Interviewer: What is the target, and where does the binder sit?

Designer: It is a DUF1844 domain-containing protein from Thermotogaceae. A 92-residue minibinder lays its first two helices across target helices and neighbouring loops. Every structure here is computed, and every verdict on binding comes from a predicted interface, not a measurement.

Interviewer: The target sequence is MEEKKEKLSMKDLILLFFSTISARCWARLGLTEDEYGDFYQDLEEARLGIDMLDAIFNKIKGLVDEEVRREMEGVLSTLKLNYFHQYQKSKKKETKNA

The starting binder is NLIAALMPHLKLLQRASKIAKEKLGPGSPLLRSSAEQVLRLLDSIEARAESNPDEAREFYADEGISPEEFREILREAREEFREILAEAERAQ

A model of the two together, with the target as the first chain:
Amino acid sequence: MEEKKEKLSMKDLILLFFSTISARCWARLGLTEDEYGDFYQDLEEARLGIDMLDAIFNKIKGLVDEEVRREMEGVLSTLKLNYFHQYQKSKKKETKNA
Amino acid sequence: NLIAALMPHLKLLQRASKIAKEKLGPGSPLLRSSAEQVLRLLDSIEARAESNPDEAREFYADEGISPEEFREILREAREEFREILAEAERAQ
């Protein structure tokens, strides 16, 4: 039987979106340049993205190769840590202004 | 260390982009978008390393690589993804 060229699987598409959303999360943390070349922090946007990445990871983590799973987990963990740090810095600014 | 935090993200984005290239072909808006993201991330990592030499030095030591090996890694990735993006634009 002749095998047709493989189409993009749902897992492939989800991995691509996970990676792209991750990049936007880094930008919305204000830690990398966004698509306009700006450093722009928006922690609500970053949190939304991180929450979605967490949900995606938990649904897919048993369906991908172990190497891919570890990479996704590592990306998510570092995003959460850096979100926490940026959030704490923003709370310190609010406290000082009070 | 932000350089260290961004490297796994770069690796995953490159992996996803290469799958997209193989399966969607050069005319895909998804491939173009992901390749642009890879290039921006490479720019951010390089700029971070240049502006924060102590952080970069820690990263090199922790990874067991030289500054030259690190620059070559970034250069090779940039060249690869510049070609991917150029091919995508020719397919438009």

The first step is S34→L in binder helix 2, where serine grazes target L16. Does it compromise binding?

Designer: No, it's a large predicted improvement, and becomes the current lead. Leucine brushes target L16 and T20, while binder P8 and I19 gain contacts. A more hydrophobic, helix-friendly residue may seat the binder better, though its own light contacts hardly explain the gain.

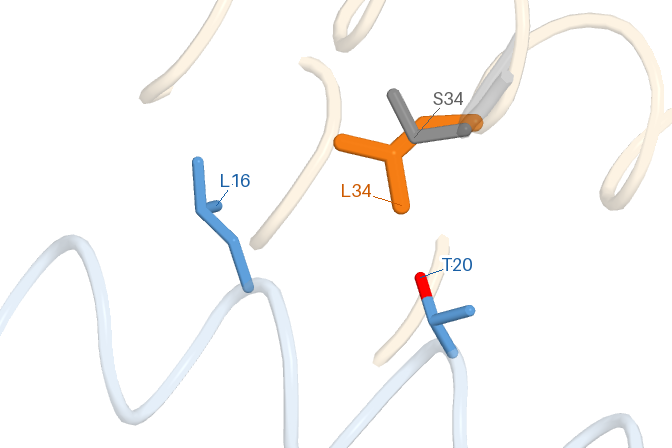
S34→L beside target L16 and T20, with the old side chain gray, the new one orange and target residues blue. Throughout, dashed lines are the polar contacts of just the one model drawn; the text counts only contacts that most of the models share.

Interviewer: In helix 1, P8 rests on target G74 and V75, and H9 on target S22, A23 and W26. Does P8→I with H9→E favour binding or disfavour it?

Designer: The prediction favours it, so both carry forward. Isoleucine keeps V75. Glutamate hydrogen-bonds to target S22, W26 and the A23 backbone, plausibly satisfying polar groups amid a hydrophobic surface. Removing proline may also steady the helix, so neither edit gets sole credit.

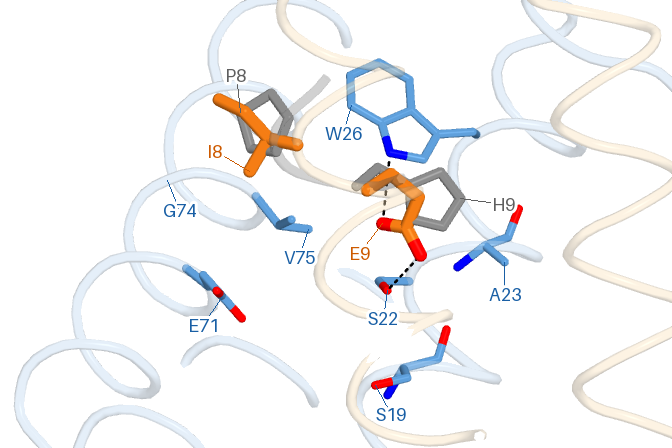
P8→I and H9→E with target S22, A23, W26, G74 and V75.

Interviewer: In helix 2, S33 has no steady contact, while S44 touches target T32 and hydrogen-bonds to the E33 backbone. What's the outcome of S33→I with S44→A?

Designer: A predicted improvement, and both join the current lead. Isoleucine grazes target T20, alanine keeps only T32, and binder L34 and Q37 engage T20 more closely. Better seating of helix 2 may outweigh the lost hydrogen bond.

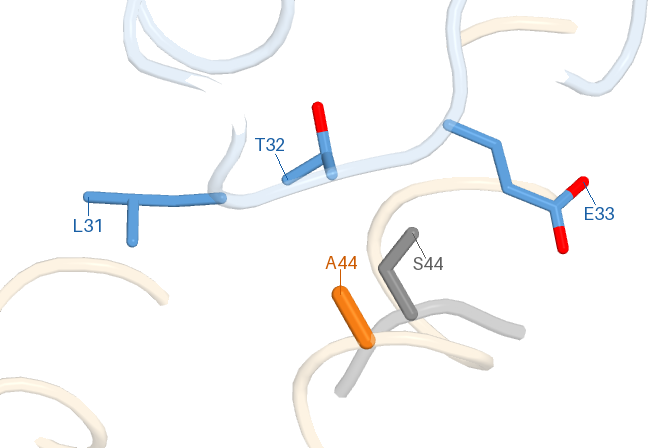
S44→A beside target L31, T32 and E33.

Interviewer: Helix 1's L12 lies against target F18, S19 and V75. Does L12→F compromise binding?

Designer: No, it's predicted to match the current lead, which keeps leucine. The ring also reaches target E71 and M72, but neighbouring binder residues lose contacts, perhaps cancelling the gain.

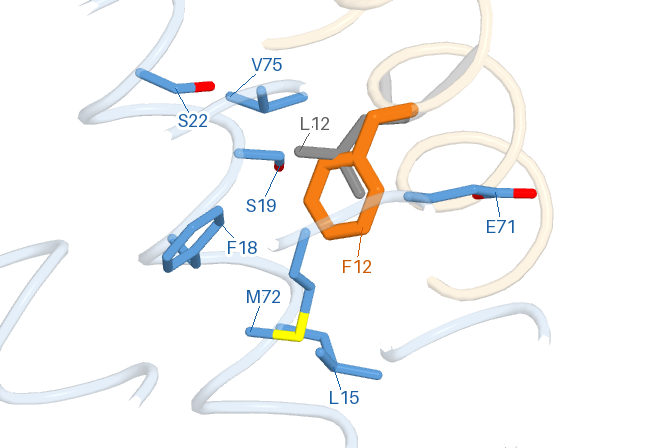
L12→F among target F18, S19, E71, M72 and V75.

Interviewer: Binder E9 hydrogen-bonds to target S22, A23 and W26, and nearby K11 skims target E71. Is E9→F with K11→R favourable?

Designer: It's disfavoured in the prediction. Phenylalanine covers the same residues as glutamate without the hydrogen bonds, and arginine still only skims E71. The lost bonds are the likelier cause, though the edits aren't separated.

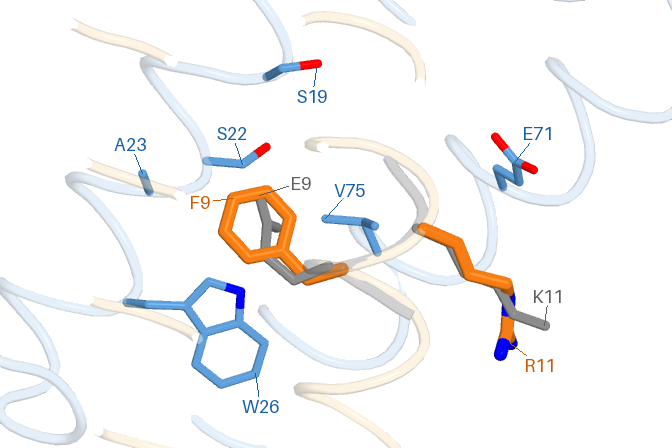
E9→F and K11→R with target S22, A23, W26 and E71.

Interviewer: Does E9→D alone, shortening that hydrogen-bonding side chain, compromise binding?

Designer: Yes, severely, as modelled. Aspartate still bonds to target S22 and W26, but loses the A23 backbone bond and the packing against S22 and A23. The charge is unchanged, so reach seems to matter.

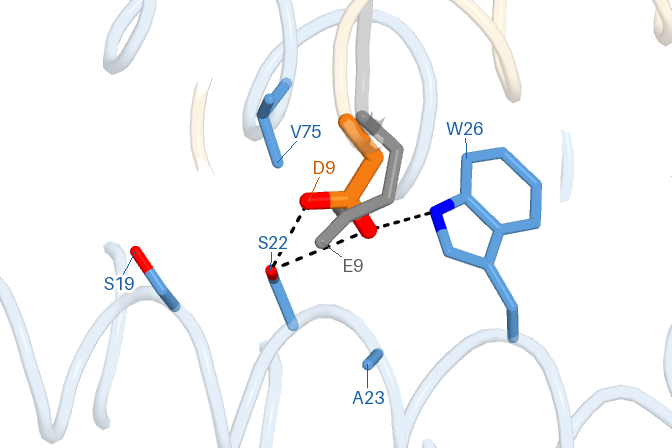
E9→D beside target S22, A23 and W26.

Interviewer: Helix 1's K23 touches target L8 and forms a salt bridge with D12. Does K23→Q, with K11→R beside target E71, favour binding or disfavour it?

Designer: It strongly disfavours predicted binding. Glutamine keeps L8 but loses the salt bridge, while arginine remains peripheral. Leaving target D12 without that positive partner is the probable cost, although K11→R may contribute.

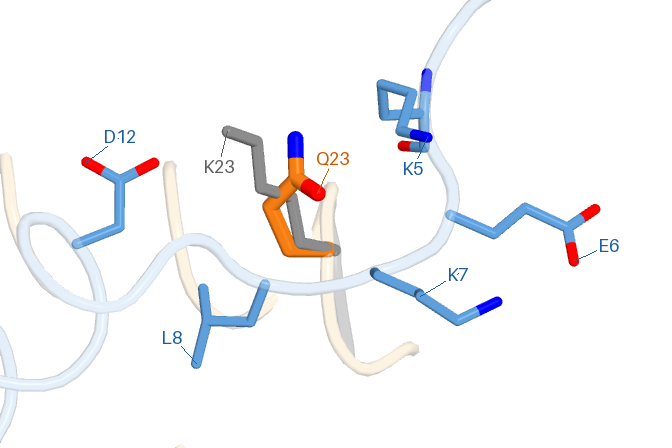
K23→Q near target L8 and D12.

Interviewer: Helix 2's Q37 hydrogen-bonds to target T20 and touches A23. What's the outcome of Q37→Y with E9→V, at the position facing target S22 and W26?

Designer: A large predicted reduction. The binder can't be placed reliably, so there are no contacts to interpret. Valine can't replace glutamate's hydrogen bonds and tyrosine may crowd the site, but that is conjecture.

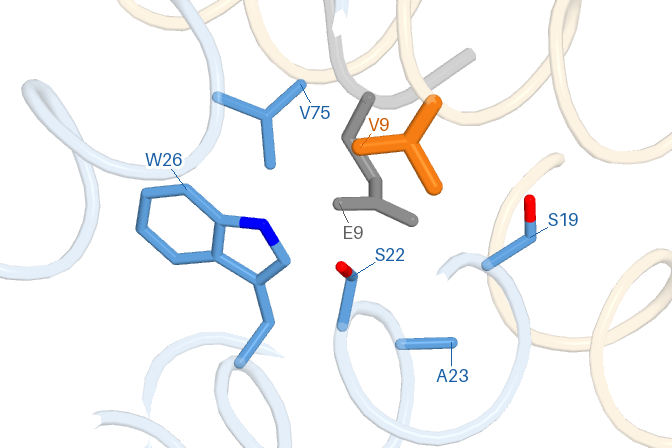
E9→V with target S22, A23 and W26.

Interviewer: Binder A44 sits against T32 in a target loop. Does A44→M compromise binding?

Designer: Yes, the computed loss is large. Methionine keeps T32 and reaches target E33 and F39, so lost contacts don't explain it. Perhaps a long side chain fits against this loop only with strain.

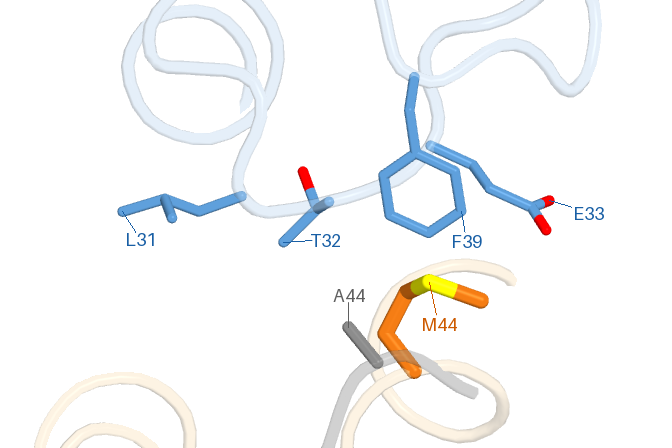
A44→M beside target T32, E33 and F39.

Interviewer: Helix 1's A16 touches target L16. Does A16→Q help or hurt?

Designer: It's predicted to hurt. Glutamine meets target L15 and S19 instead, while binder R15 and I19 lose packing. Alanine probably lets the helices lie closer together.

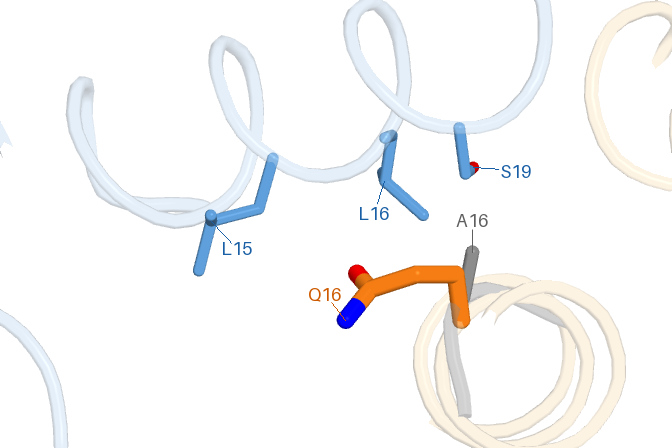
A16→Q among target L15, L16 and S19.

Interviewer: Next door, binder R15 forms salt bridges with target E67 and E71 and lies along L15 and V68. What comes of R15→A?

Designer: A large reduction in expected binding. Alanine makes no lasting contact. Charge pairing and packing vanish together, so leaving this patch uncovered is the likely problem.

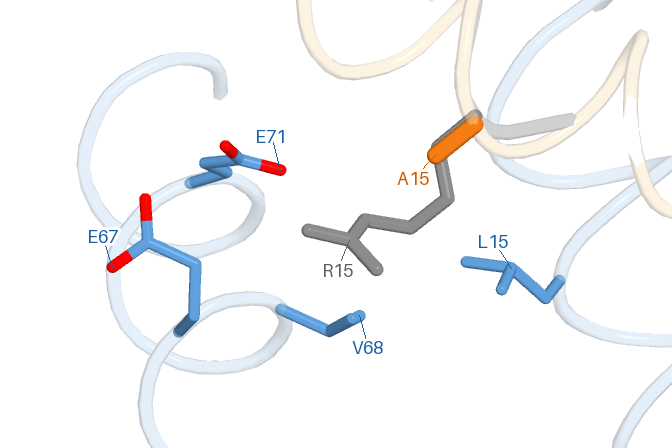
R15→A with target L15, E67, V68 and E71.

Interviewer: Binder E9 bonds to target S22, A23 and W26, and binder Q37 to target T20. Does E9→L with Q37→I compromise binding?

Designer: Yes, it's predicted to. Leucine preserves glutamate's packing and isoleucine still touches T20, but the hydrogen bonds at both positions disappear. Hydrophobic contact apparently doesn't repay that combined loss.

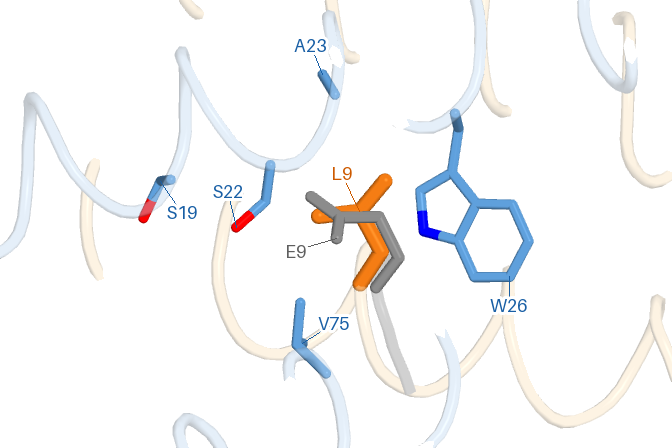
E9→L beside target S22, A23, W26 and V75.

Interviewer: Helix 1's L13 nestles against target S19 and A23. Does L13→Y favour binding or disfavour it?

Designer: The prediction heavily disfavours it, and yields no trustworthy bound arrangement. Those small target residues may bring the helices too close to admit a tyrosine ring.

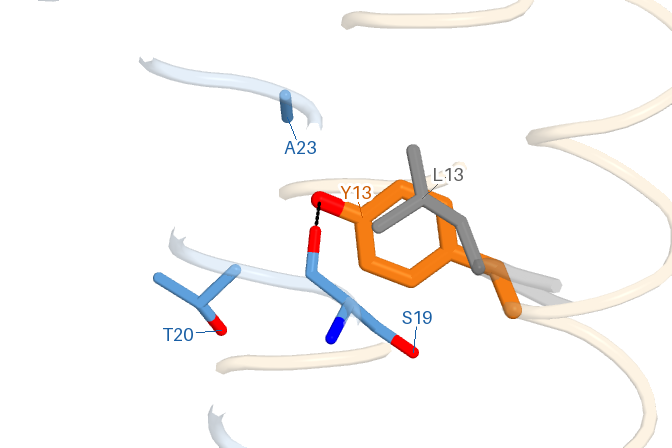
L13→Y with target S19, T20 and A23.

Interviewer: Binder I8 touches target G74 and V75, and binder R15 pairs with target E67 and E71. What's the outcome of I8→M with R15→Y?

Designer: No meaningful predicted shift, so the current lead stays. Methionine keeps only G74. Tyrosine loses the salt bridges but covers target L15 and V68, while binder K11 now pairs with E71. That packing and substitute bridge may supply what the alanine variant lacks.

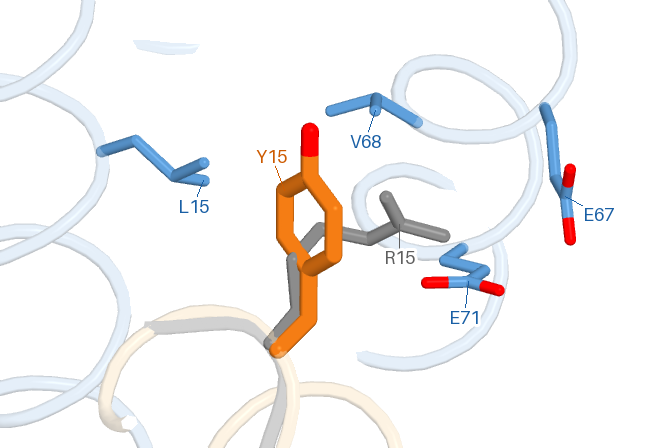
R15→Y among target L15, E67, V68 and E71.

Interviewer: In helix 1, I19 contacts target D12 and L16, and E22 brushes target K5. Does I19→L with E22→L compromise binding?

Designer: Yes, modelled binding weakens. Binder L19 keeps the same partners, L22 has no stable contact, and A16 loses target L16. Altered side-chain shape or lost attraction to K5 could be responsible; the contacts don't settle it.

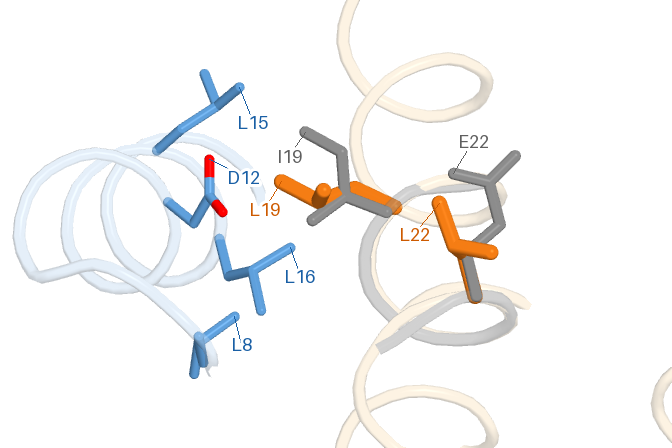
I19→L and E22→L near target L8, D12 and L16.

Interviewer: Binder L2, at the start of helix 1, rests on target W26 and L31. Does L2→Y help or hurt alongside R15→F, which replaces the partner of target E67 and E71?

Designer: It hurts greatly in the prediction, with no dependable placement of the binder. Extra bulk near W26 or the missing salt bridges might contribute, but neither edit can be singled out.

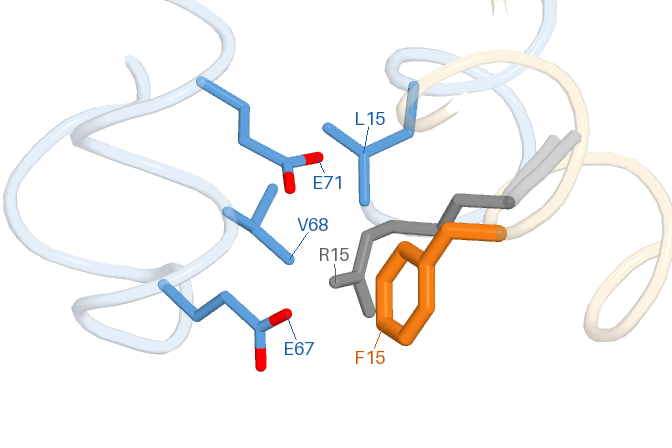
R15→F with target L15, E67, V68 and E71.

Interviewer: Which design comes out best overall?

Designer: The one carrying S34→L, P8→I, H9→E, S33→I and S44→A. Its interface is confidently modelled, and its predicted binding is far better than the starting binder's.

Its sequence is NLIAALMIELKLLQRASKIAKEKLGPGSPLLRILAEQVLRLLDAIEARAESNPDEAREFYADEGISPEEFREILREAREEFREILAEAERAQ

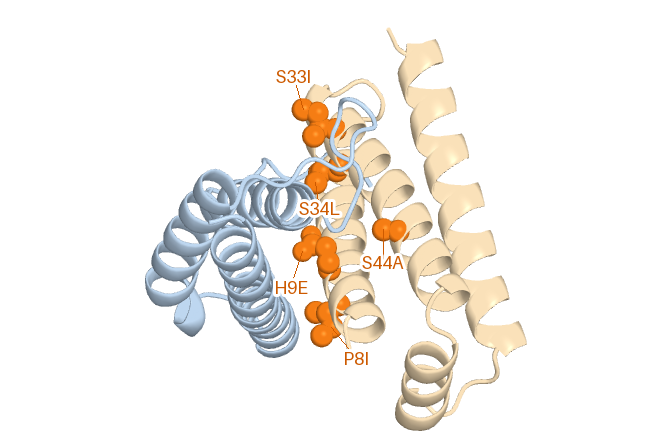
The final complex, with the target pale blue, the binder pale orange and side chains that differ from the start as orange spheres.

Interviewer: So what does this target want from a binder?

Designer: On binder helix 1, the predictions favour glutamate at 9, long enough to hydrogen-bond with target S22, W26 and the A23 backbone. Hydrophobic residues at 2, 8, 12 and 13 surround it, with leucine or phenylalanine acceptable at 12. They favour lysine at 23 facing target D12, and a substantial side chain at 15 covering target L15 and V68, with a positive charge nearby for E71.

On helix 2, they favour leucine at 34 and, on evidence from paired edits, isoleucine at 33 and glutamine at 37, all near target T20. Binder positions 16 and 44 do best small. The predictions argue against shortening or removing glutamate at 9, trimming 15 to alanine, or putting tyrosine at 13. Touching more of the target doesn't by itself improve predicted binding.